The target is maltose O-acetyltransferase from Vibrio.

Target sequence: MAWGRFEVVCPENVKFGNNLTINPGVYLNAATTLTIGDNVALSAGSKIITTSLKDDGMESKMHVNNPVIIGSNVQIGAGAIVLSGVNIGDHVIVAAGSVVTKDIPSNSVVAGCPAKKIRDLNL

Starting binder: MSDKFKLKAGSKVYLILTDEKGEVLFEGESEIELNEDNKLKFKDVPDIILSYKGPRAIIEFLD

Structure prediction before any mutation:
């Protein structure tokens, strides 16, 4: 069934390390560079997006592409969305359904829309 | 402990690659490759096609 698939826009812009898991329904928009480290899991229906519109009051209607970097030992929860220009560190859990609008430091668990750090990830 | 949905060099996939208008550039079985920069490639897709501006890839794991 088509529901067991994932989609990538501009696949040549995706860089990934070892042990990357991509569950069904994942959407990767790599209009510019998307870099993913080692031991990363993208849970079902999660989305990573490298494009947005220029924030000039919609005067230009121009697209702006900002790379996304995801470190190592990261889980992106089911249905979570990572927006353009976000850098996610190492050892991070993004809770299901979260919308990540800002960088996430290493050793973090974040949740919500917009996602906020809710605790350290104890190693 | 399953490696289900693991994306790695050698992973066998069914690939549908389209342009921005939905025209099919490639469809069929292929295999995941990595170049020296660890960029995503497909064994049966020439670089000129893969680098075509704005392509969309729909990927299904076969193993």
């Amino acid at each position: 069934m088509a529901w067991g698939r994932f989609e990538v826009v501009c696949p040549e812009n995706v860089k990934f390390g070892n042990n990357l898991t991509i569950n069904p329904g994942v959407y990767l928009n790599a209009a510019t560079t998307l870099t993913i480290g080692d031991n990363v899991a993208l849970s079902a229906g999660s989305k990573i997006i490298t494009t947005s519109l220029k924030d000039d009051g919609m005067e230009s209607k121009m697209h702006v592409n900002n790379p996304v970097i995801i470190g190592s030992n990261v889980q992106i929860g089911a249905g979570a969305i990572v927006l353009s220009g976000v850098n996610i560190g190492d050892h991070v859990i993004v809770a299901a359904g979260s919308v990540v609008t800002k960088d996430i430091p290493s050793n973090s668990v974040v949740a919500g829309c917009p996602a906020k750090k809710i605790r350290d990830l104890n190693l | 402990m399953s490696d289900k949905f693991k994306l790695k060099a050698g992973s066998k996939v069914y690939l549908i690659l389209t342009d921005e208008k939905g025209e099919v550039l490639f469809e069929g079985e292929s295999e995941i490759e990595l170049n020296e920069d660890n960029k995503l490639k497909f064994k049966d897709v020439p670089d000129i096609i893969l680098s075509y501006k704005g392509p969309r890839a729909i990927i299904e794991f076969l193993d």

Every structure and binding outcome here is a prediction from modeled complexes, not a measurement.

## Mutant 1

Is predicted binding enhanced by giving the binder histidine in place of both Lys4 and Phe5, and leucine in place of Ile32?

Result: No, diminished. His5 keeps the backbone hydrogen bond to target Ile22 but loses phenylalanine's packing against target Asn23 and Pro24. Binder Leu50 also slips off target Pro11 and Glu12. Either loss could contribute.

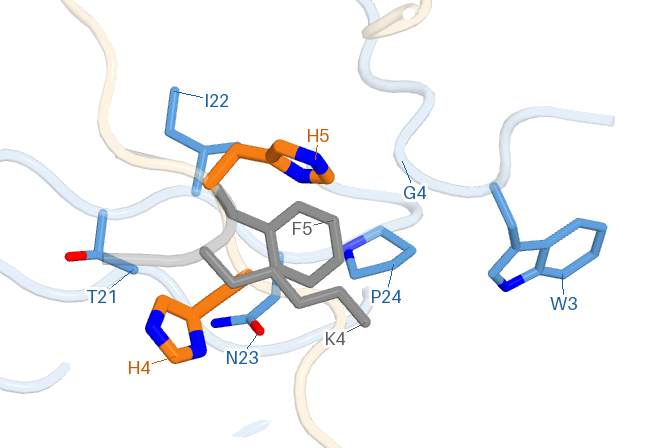
Histidines in place of Lys4 and Phe5 near target Thr21, Ile22, Asn23 and Pro24, with old side chains gray, new ones orange and target residues blue. These views use one predicted model apiece and draw its polar contacts as dashes; a bond that most other predictions lack is treated as absent in the text.

## Mutant 2

Would asparagine in place of Lys6 and isoleucine in place of Leu7 improve predicted binding over the incumbent, the best design so far?

Result: No, a setback. Asn6 gains a hydrogen bond to target Asn19, and Ile7 still packs against target Phe16, Leu20 and Ile22 while adding Phe6. The contacts do not explain the decline.

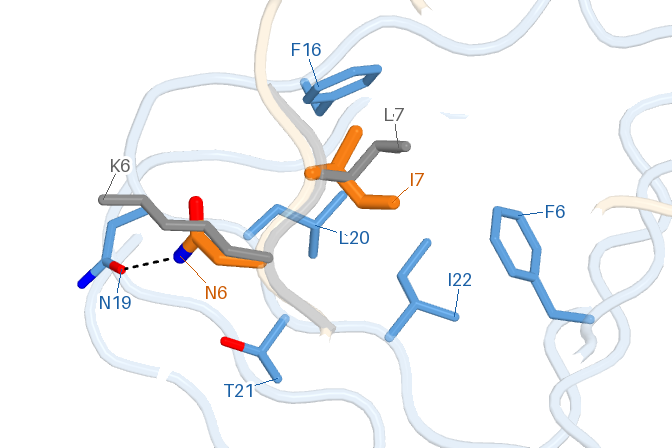
Isoleucine in place of Leu7 and asparagine in place of Lys6, with target Phe6, Phe16, Asn19, Leu20 and Ile22.

## Mutant 3

What is the predicted outcome of valine in place of Leu40 and lysine in place of Leu50?

Result: A reduction. Val40 retains leucine's contacts with target Pro11, Val14 and Phe16. Lys50, on the binder's helix, no longer rests against target Pro11 and Glu12, so the surface around that proline may have lost useful nonpolar cover.

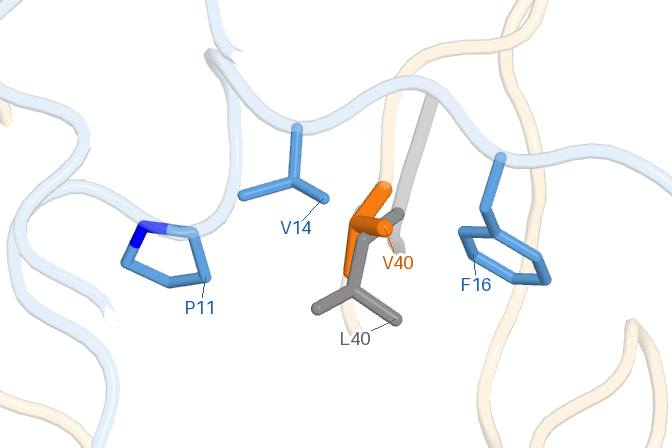
Valine in place of Leu40, with target Pro11, Val14 and Phe16.

## Mutant 4

What do lysine in place of Leu7, aspartate in place of Ser51 and asparagine in place of Phe61 do to predicted affinity?

Result: They lower it sharply, and the binder cannot be placed reliably. Leu7 lay against target Phe16, Leu20 and Ile22, and Phe61 against target Phe6. Charged or polar groups probably suit these oily surfaces poorly, and Asp51 may also repel target Glu12.

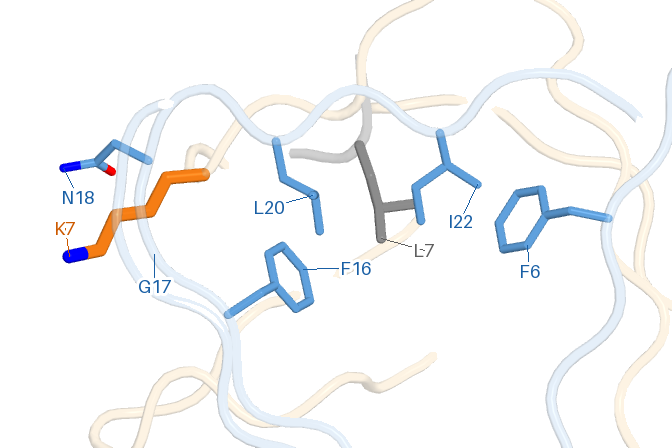
Lysine in place of Leu7, laid onto the earlier pose, with target Phe6, Phe16, Leu20 and Ile22.

## Mutant 5

Is modeled binding enhanced by glutamine in place of Lys6, arginine in place of Lys39 and alanine in place of Pro55?

Result: Yes, enhanced, and this mutant becomes the incumbent. Gln6 hydrogen-bonds to target Asn19, where lysine only packed. Arg39 still lies along target Lys15, and Ala55 keeps the backbone bond to target Cys10 without proline's packing. The new bond may help, but Asn6 made one in a losing mutant, so it is no guarantee.

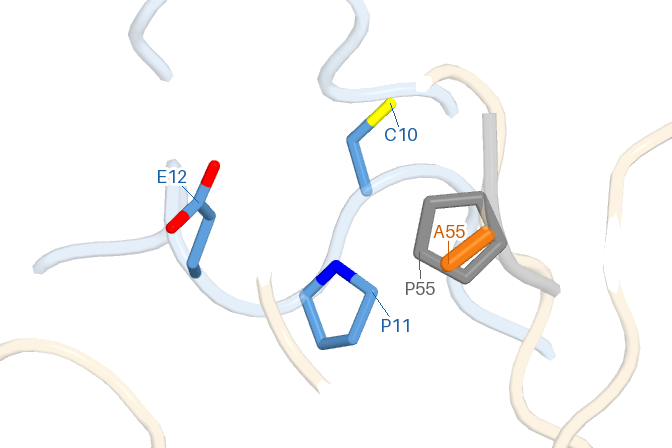
Alanine in place of Pro55, with target Cys10, Pro11 and Glu12.

## Mutant 6

Would aspartate in place of Gln6, glutamate in place of Leu40 and methionine in place of Ile59 improve predicted binding?

Result: No, a large setback, with no trustworthy binding geometry. Leu40 covered target Pro11 and Phe16, where burying a carboxylate would likely be costly. The mutations also put at risk Gln6's bond to target Asn19 and Ile59's fit against target Phe6.

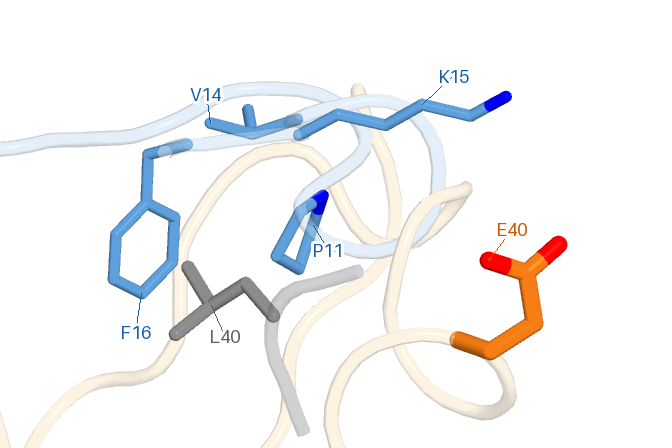
Glutamate in place of Leu40, laid onto the earlier pose, with target Pro11, Val14, Lys15 and Phe16.

## Mutant 7

What is the computed outcome of valine in place of both Arg39 and Glu60, with tyrosine in place of Leu40?

Result: A steep reduction, leaving the binder's position uncertain. Tyrosine may be too bulky for leucine's place between target Pro11 and Phe16. The valines also shorten side chains that reached target Lys15 and Arg5, and remove a negative charge beside the latter.

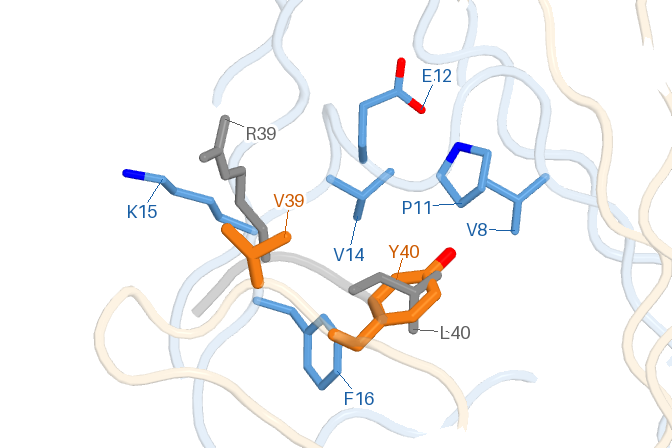
Tyrosine in place of Leu40 and valine in place of Arg39, with target Pro11, Val14, Lys15 and Phe16.

## Mutant 8

What do arginine in place of Gln6, valine in place of Leu40 and tyrosine in place of Ala57 do to expected affinity?

Result: They lower it greatly, and no convincing complex emerges. Val40 held its contacts in mutant 3, which casts suspicion on the other mutations. Ala57 pairs its backbone with target Val8, and a large ring could crowd that pairing.

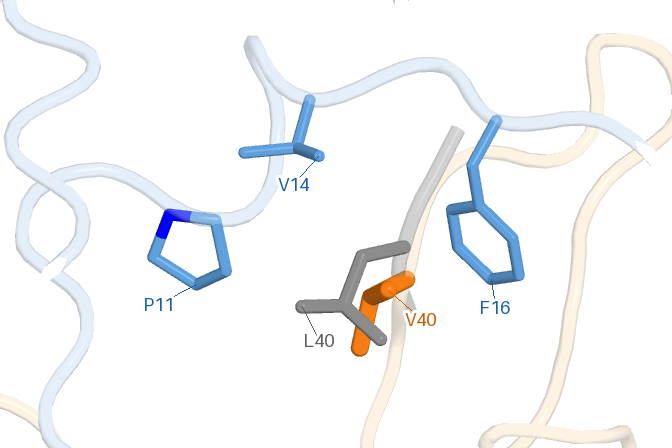
Valine in place of Leu40, with target Pro11, Val14 and Phe16.

## Mutant 9

Is predicted binding enhanced by proline in place of Lys4 and valine in place of Ile58?

Result: No, essentially unaltered, so the incumbent stays. Lys4 only grazed target Thr21, which now hydrogen-bonds to binder Asp3. Val58 keeps isoleucine's contact with target Arg5 and also touches target Glu7. Both positions appear to have some latitude.

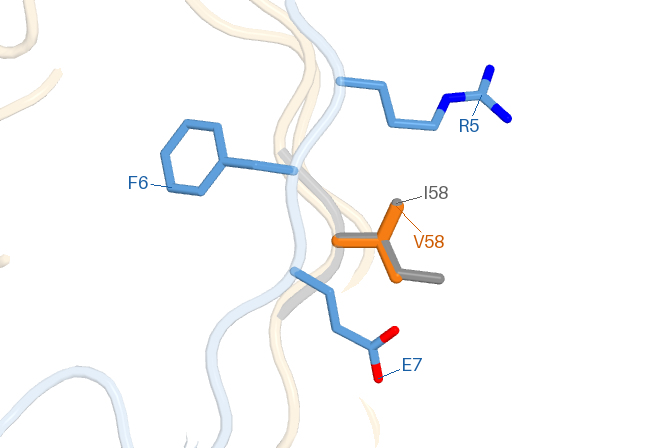
Valine in place of Ile58, with target Arg5, Phe6 and Glu7.

## Mutant 10

Would isoleucine in place of Leu40, glutamine in place of Arg56 and lysine in place of Ala57 improve modeled binding?

Result: No, a major setback, without a dependable pose. Arg56 lay against target Val9, and glutamine gives up its reach and charge. Isoleucine changes the shape offered to target Pro11 and Phe16, while lysine enlarges position 57. Any of these could be responsible.

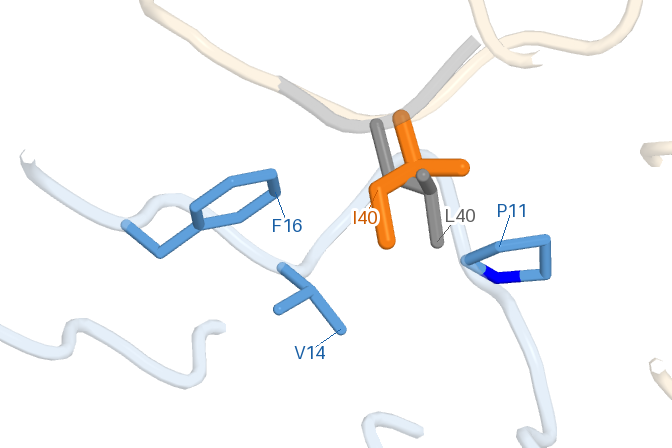
Isoleucine in place of Leu40, with target Pro11, Val14 and Phe16.

## Mutant 11

What is the predicted outcome of alanine in place of Phe5, lysine in place of Ala55 and tryptophan in place of Arg56?

Result: A reduction. Lys55 gains a salt bridge to target Glu12, and Trp56 spreads over target Glu7, Val9 and Tyr27. However, Ala5 gives up packing against target Gly4, Asn23 and Pro24, and binder Leu50 leaves target Pro11. These losses may outweigh the gains.

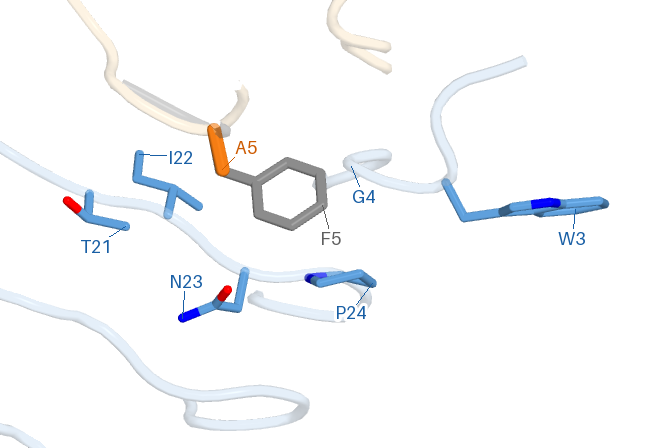
Alanine in place of Phe5, with target Gly4, Ile22, Asn23 and Pro24.

## Mutant 12

What do arginine in place of Lys4, asparagine in place of Phe5 and proline in place of Leu40 do to computed affinity?

Result: They lower it substantially. Asn5 trades ring packing for a hydrogen bond to target Asn23, and Arg4 remains peripheral. Proline has no backbone NH to donate, and position 40 loses its bond to target Val14. It and binder Phe42 both leave target Pro11, suggesting that this strand is disturbed.

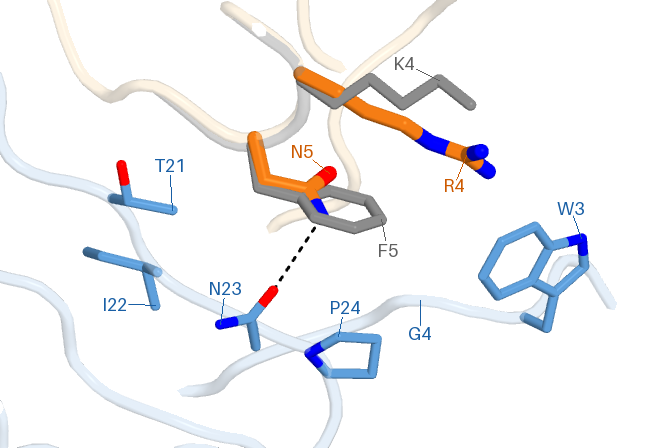
Asparagine in place of Phe5 and arginine in place of Lys4, with target Thr21, Ile22, Asn23 and Pro24.

## Mutant 13

Is predicted binding enhanced by phenylalanine in place of Leu7, proline in place of Ala57 and valine in place of Ile59?

Result: No, greatly diminished, and the docking becomes unreliable. Ala57 and Ile59 made backbone bonds to target Val8 and Phe6, a strand pairing that proline could interrupt. Phenylalanine may also overfill leucine's site against target Phe16, Leu20 and Ile22.

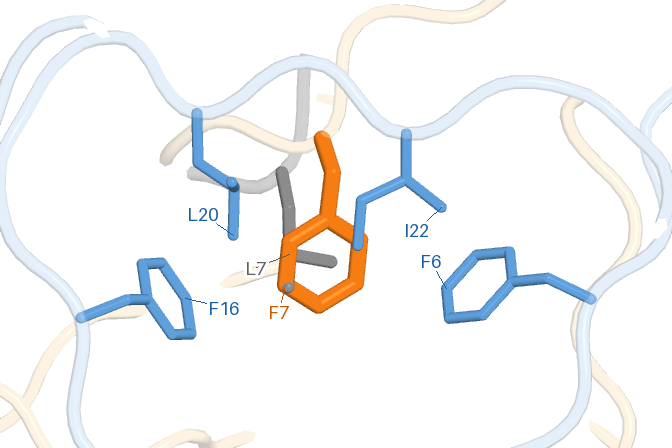
Phenylalanine in place of Leu7, with target Phe6, Phe16, Leu20 and Ile22.

## Mutant 14

Would lysine in place of both Leu34 and Ser51 improve predicted binding?

Result: Yes, an improvement, and a new incumbent. Lys34 preserves leucine's packing against target Phe16 and adds hydrogen bonds to the backbone of target Phe16 and Gly17. Lysine seems suited here because its hydrocarbon stem ends in a hydrogen-bond donor. Lys51 packs against the acidic target Glu12, which serine scarcely reached. Either or both may account for the gain.

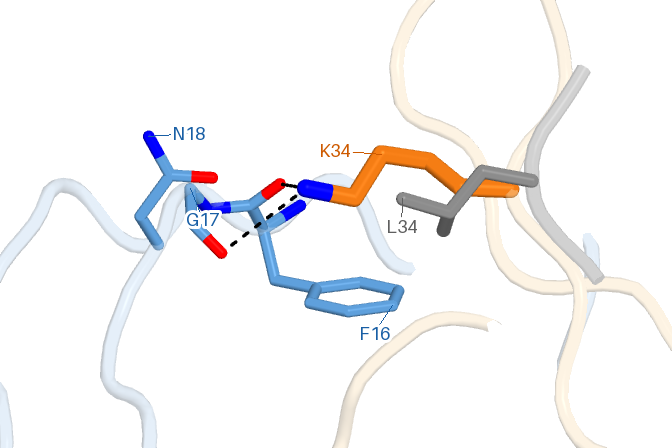
Lysine in place of Leu34, with target Phe16, Gly17 and Asn18.

## Mutant 15

What is the modeled outcome of methionine in place of both Gln6 and Lys8, with glycine in place of Ala55?

Result: A reduction. Met6 touches target Asn19 but loses glutamine's hydrogen bond, while position 8 remains marginal. Gly55 keeps the backbone bond to target Cys10, though its flexibility may loosen the binder's loop.

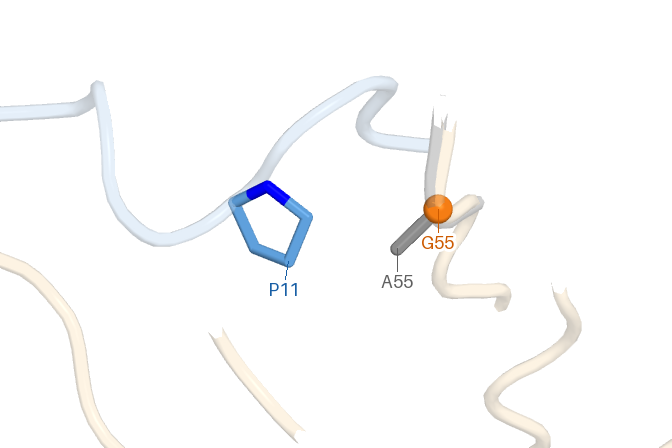
Glycine in place of Ala55, with target Pro11.

## Mutant 16

What do methionine in place of Lys34, lysine in place of Arg39 and proline in place of Ala55 do to predicted affinity?

Result: They lower it. Met34 packs against target Phe16 without lysine's hydrogen bonds. Lys39 loses the salt bridge and backbone contact that Arg39 makes with target Glu12 in the incumbent. Pro55 regains packing against target Cys10, apparently too little to compensate.

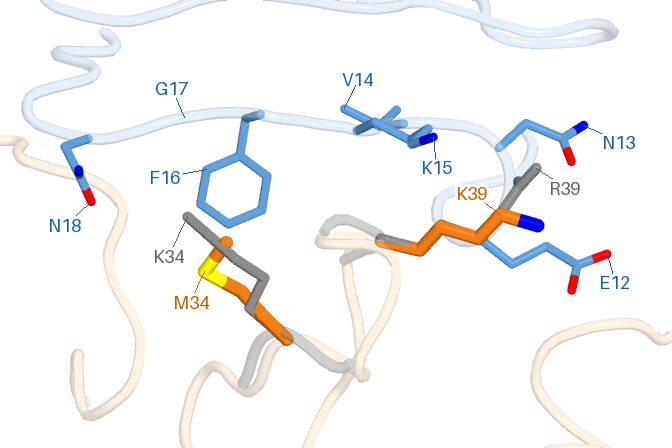
Lysine in place of Arg39 and methionine in place of Lys34, with target Glu12, Lys15, Phe16 and Gly17.

## Mutant 17

Is computed binding enhanced by valine in place of Leu40 and lysine in place of Ala57?

Result: No, severely diminished, with no credible placement on the target. Since Val40 allowed a pose in mutant 3, Lys57 is the likelier cause, perhaps through crowding near target Val8 and Pro11. Valine could still add to the damage.

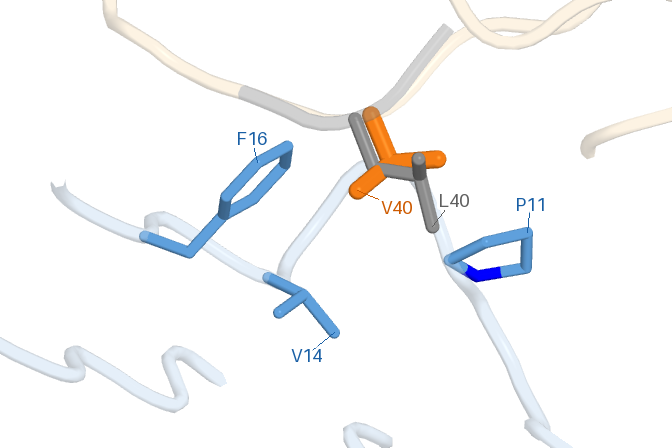
Valine in place of Leu40, with target Pro11, Val14 and Phe16.

## Mutant 18

Would asparagine in place of both Phe5 and Asp63, with arginine in place of Lys41, improve predicted binding?

Result: Yes, an improvement, and this mutant takes over as incumbent. Asn5 exchanges ring packing for a hydrogen bond to target Asn23, keeping its backbone bond to target Ile22. Arg41 reaches the backbone of target Glu12, where lysine had no lasting contact, and Asn63 stays off the interface. The credit cannot be divided, but Asn5's presence here suggests that Pro40 was the main trouble in mutant 12.

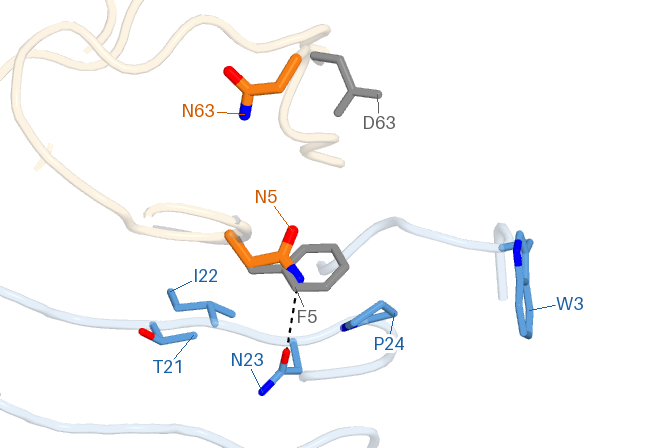
Asparagines in place of Phe5 and Asp63, with target Ile22, Asn23 and Pro24.

## Mutant 19

What is the predicted outcome of threonine in place of Ser30 and valine in place of Ile58?

Result: No meaningful shift, so the incumbent stays. Position 30 has no stable contact with the target either way. Val58 keeps target Arg5 but lets go of target Glu7, again suggesting that isoleucine's extra carbon matters little.

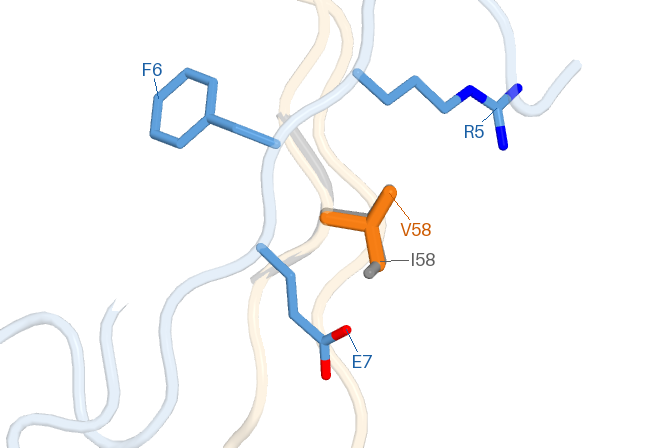
Valine in place of Ile58, with target Arg5, Phe6 and Glu7.

## What the predictions favor

The best design is mutant 18, which also carries the mutations of mutants 5 and 14. Its interface is modeled with confidence, and its predicted binding is far better than the starting binder's.

Final binder: MSDKNQLKAGSKVYLILTDEKGEVLFEGESEIEKNEDNRLRFKDVPDIILKYKGARAIIEFLN

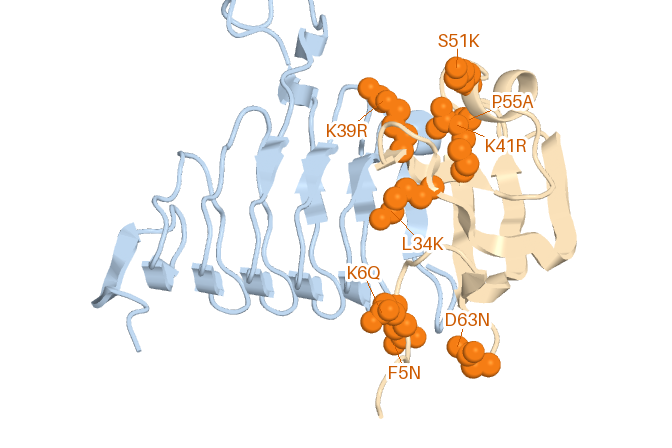
The whole final complex, with the target pale blue, the binder pale orange and side chains that differ from the start as orange spheres.

The predictions favor a binder that pairs its backbone with the target in three stretches. Binder positions 5 and 7 bond to target Ile22 and Leu20, positions 38 and 40 to target Phe16 and Val14, and positions 55, 57 and 59 to target Cys10, Val8 and Phe6.

The nonpolar core is best left as it is: binder Leu7 against target Phe16, Leu20 and Ile22; Leu40, Phe42 and Leu50 around target Pro11; and Ile59 and Phe61 against target Phe6. Position 57 seems to need a small residue such as alanine. Every mutant that alters Leu7, Leu40 or Ala57 fares worse, though always alongside other mutations.

Around this core, the favored side chains are polar. Binder Asn5 and Gln6 offer amides to target Asn23 and Asn19, and Lys34 bonds to the backbone of target Phe16 and Gly17. Binder Arg39, Arg41 and Lys51 gather around target Glu12, while Arg56 and Glu60 form salt bridges with target Glu7 and Arg5.

The changes to avoid are charge or extra bulk at positions 7, 40 and 57, proline at 40 or 57, and polar replacements for the residues covering target Pro11 and Phe6.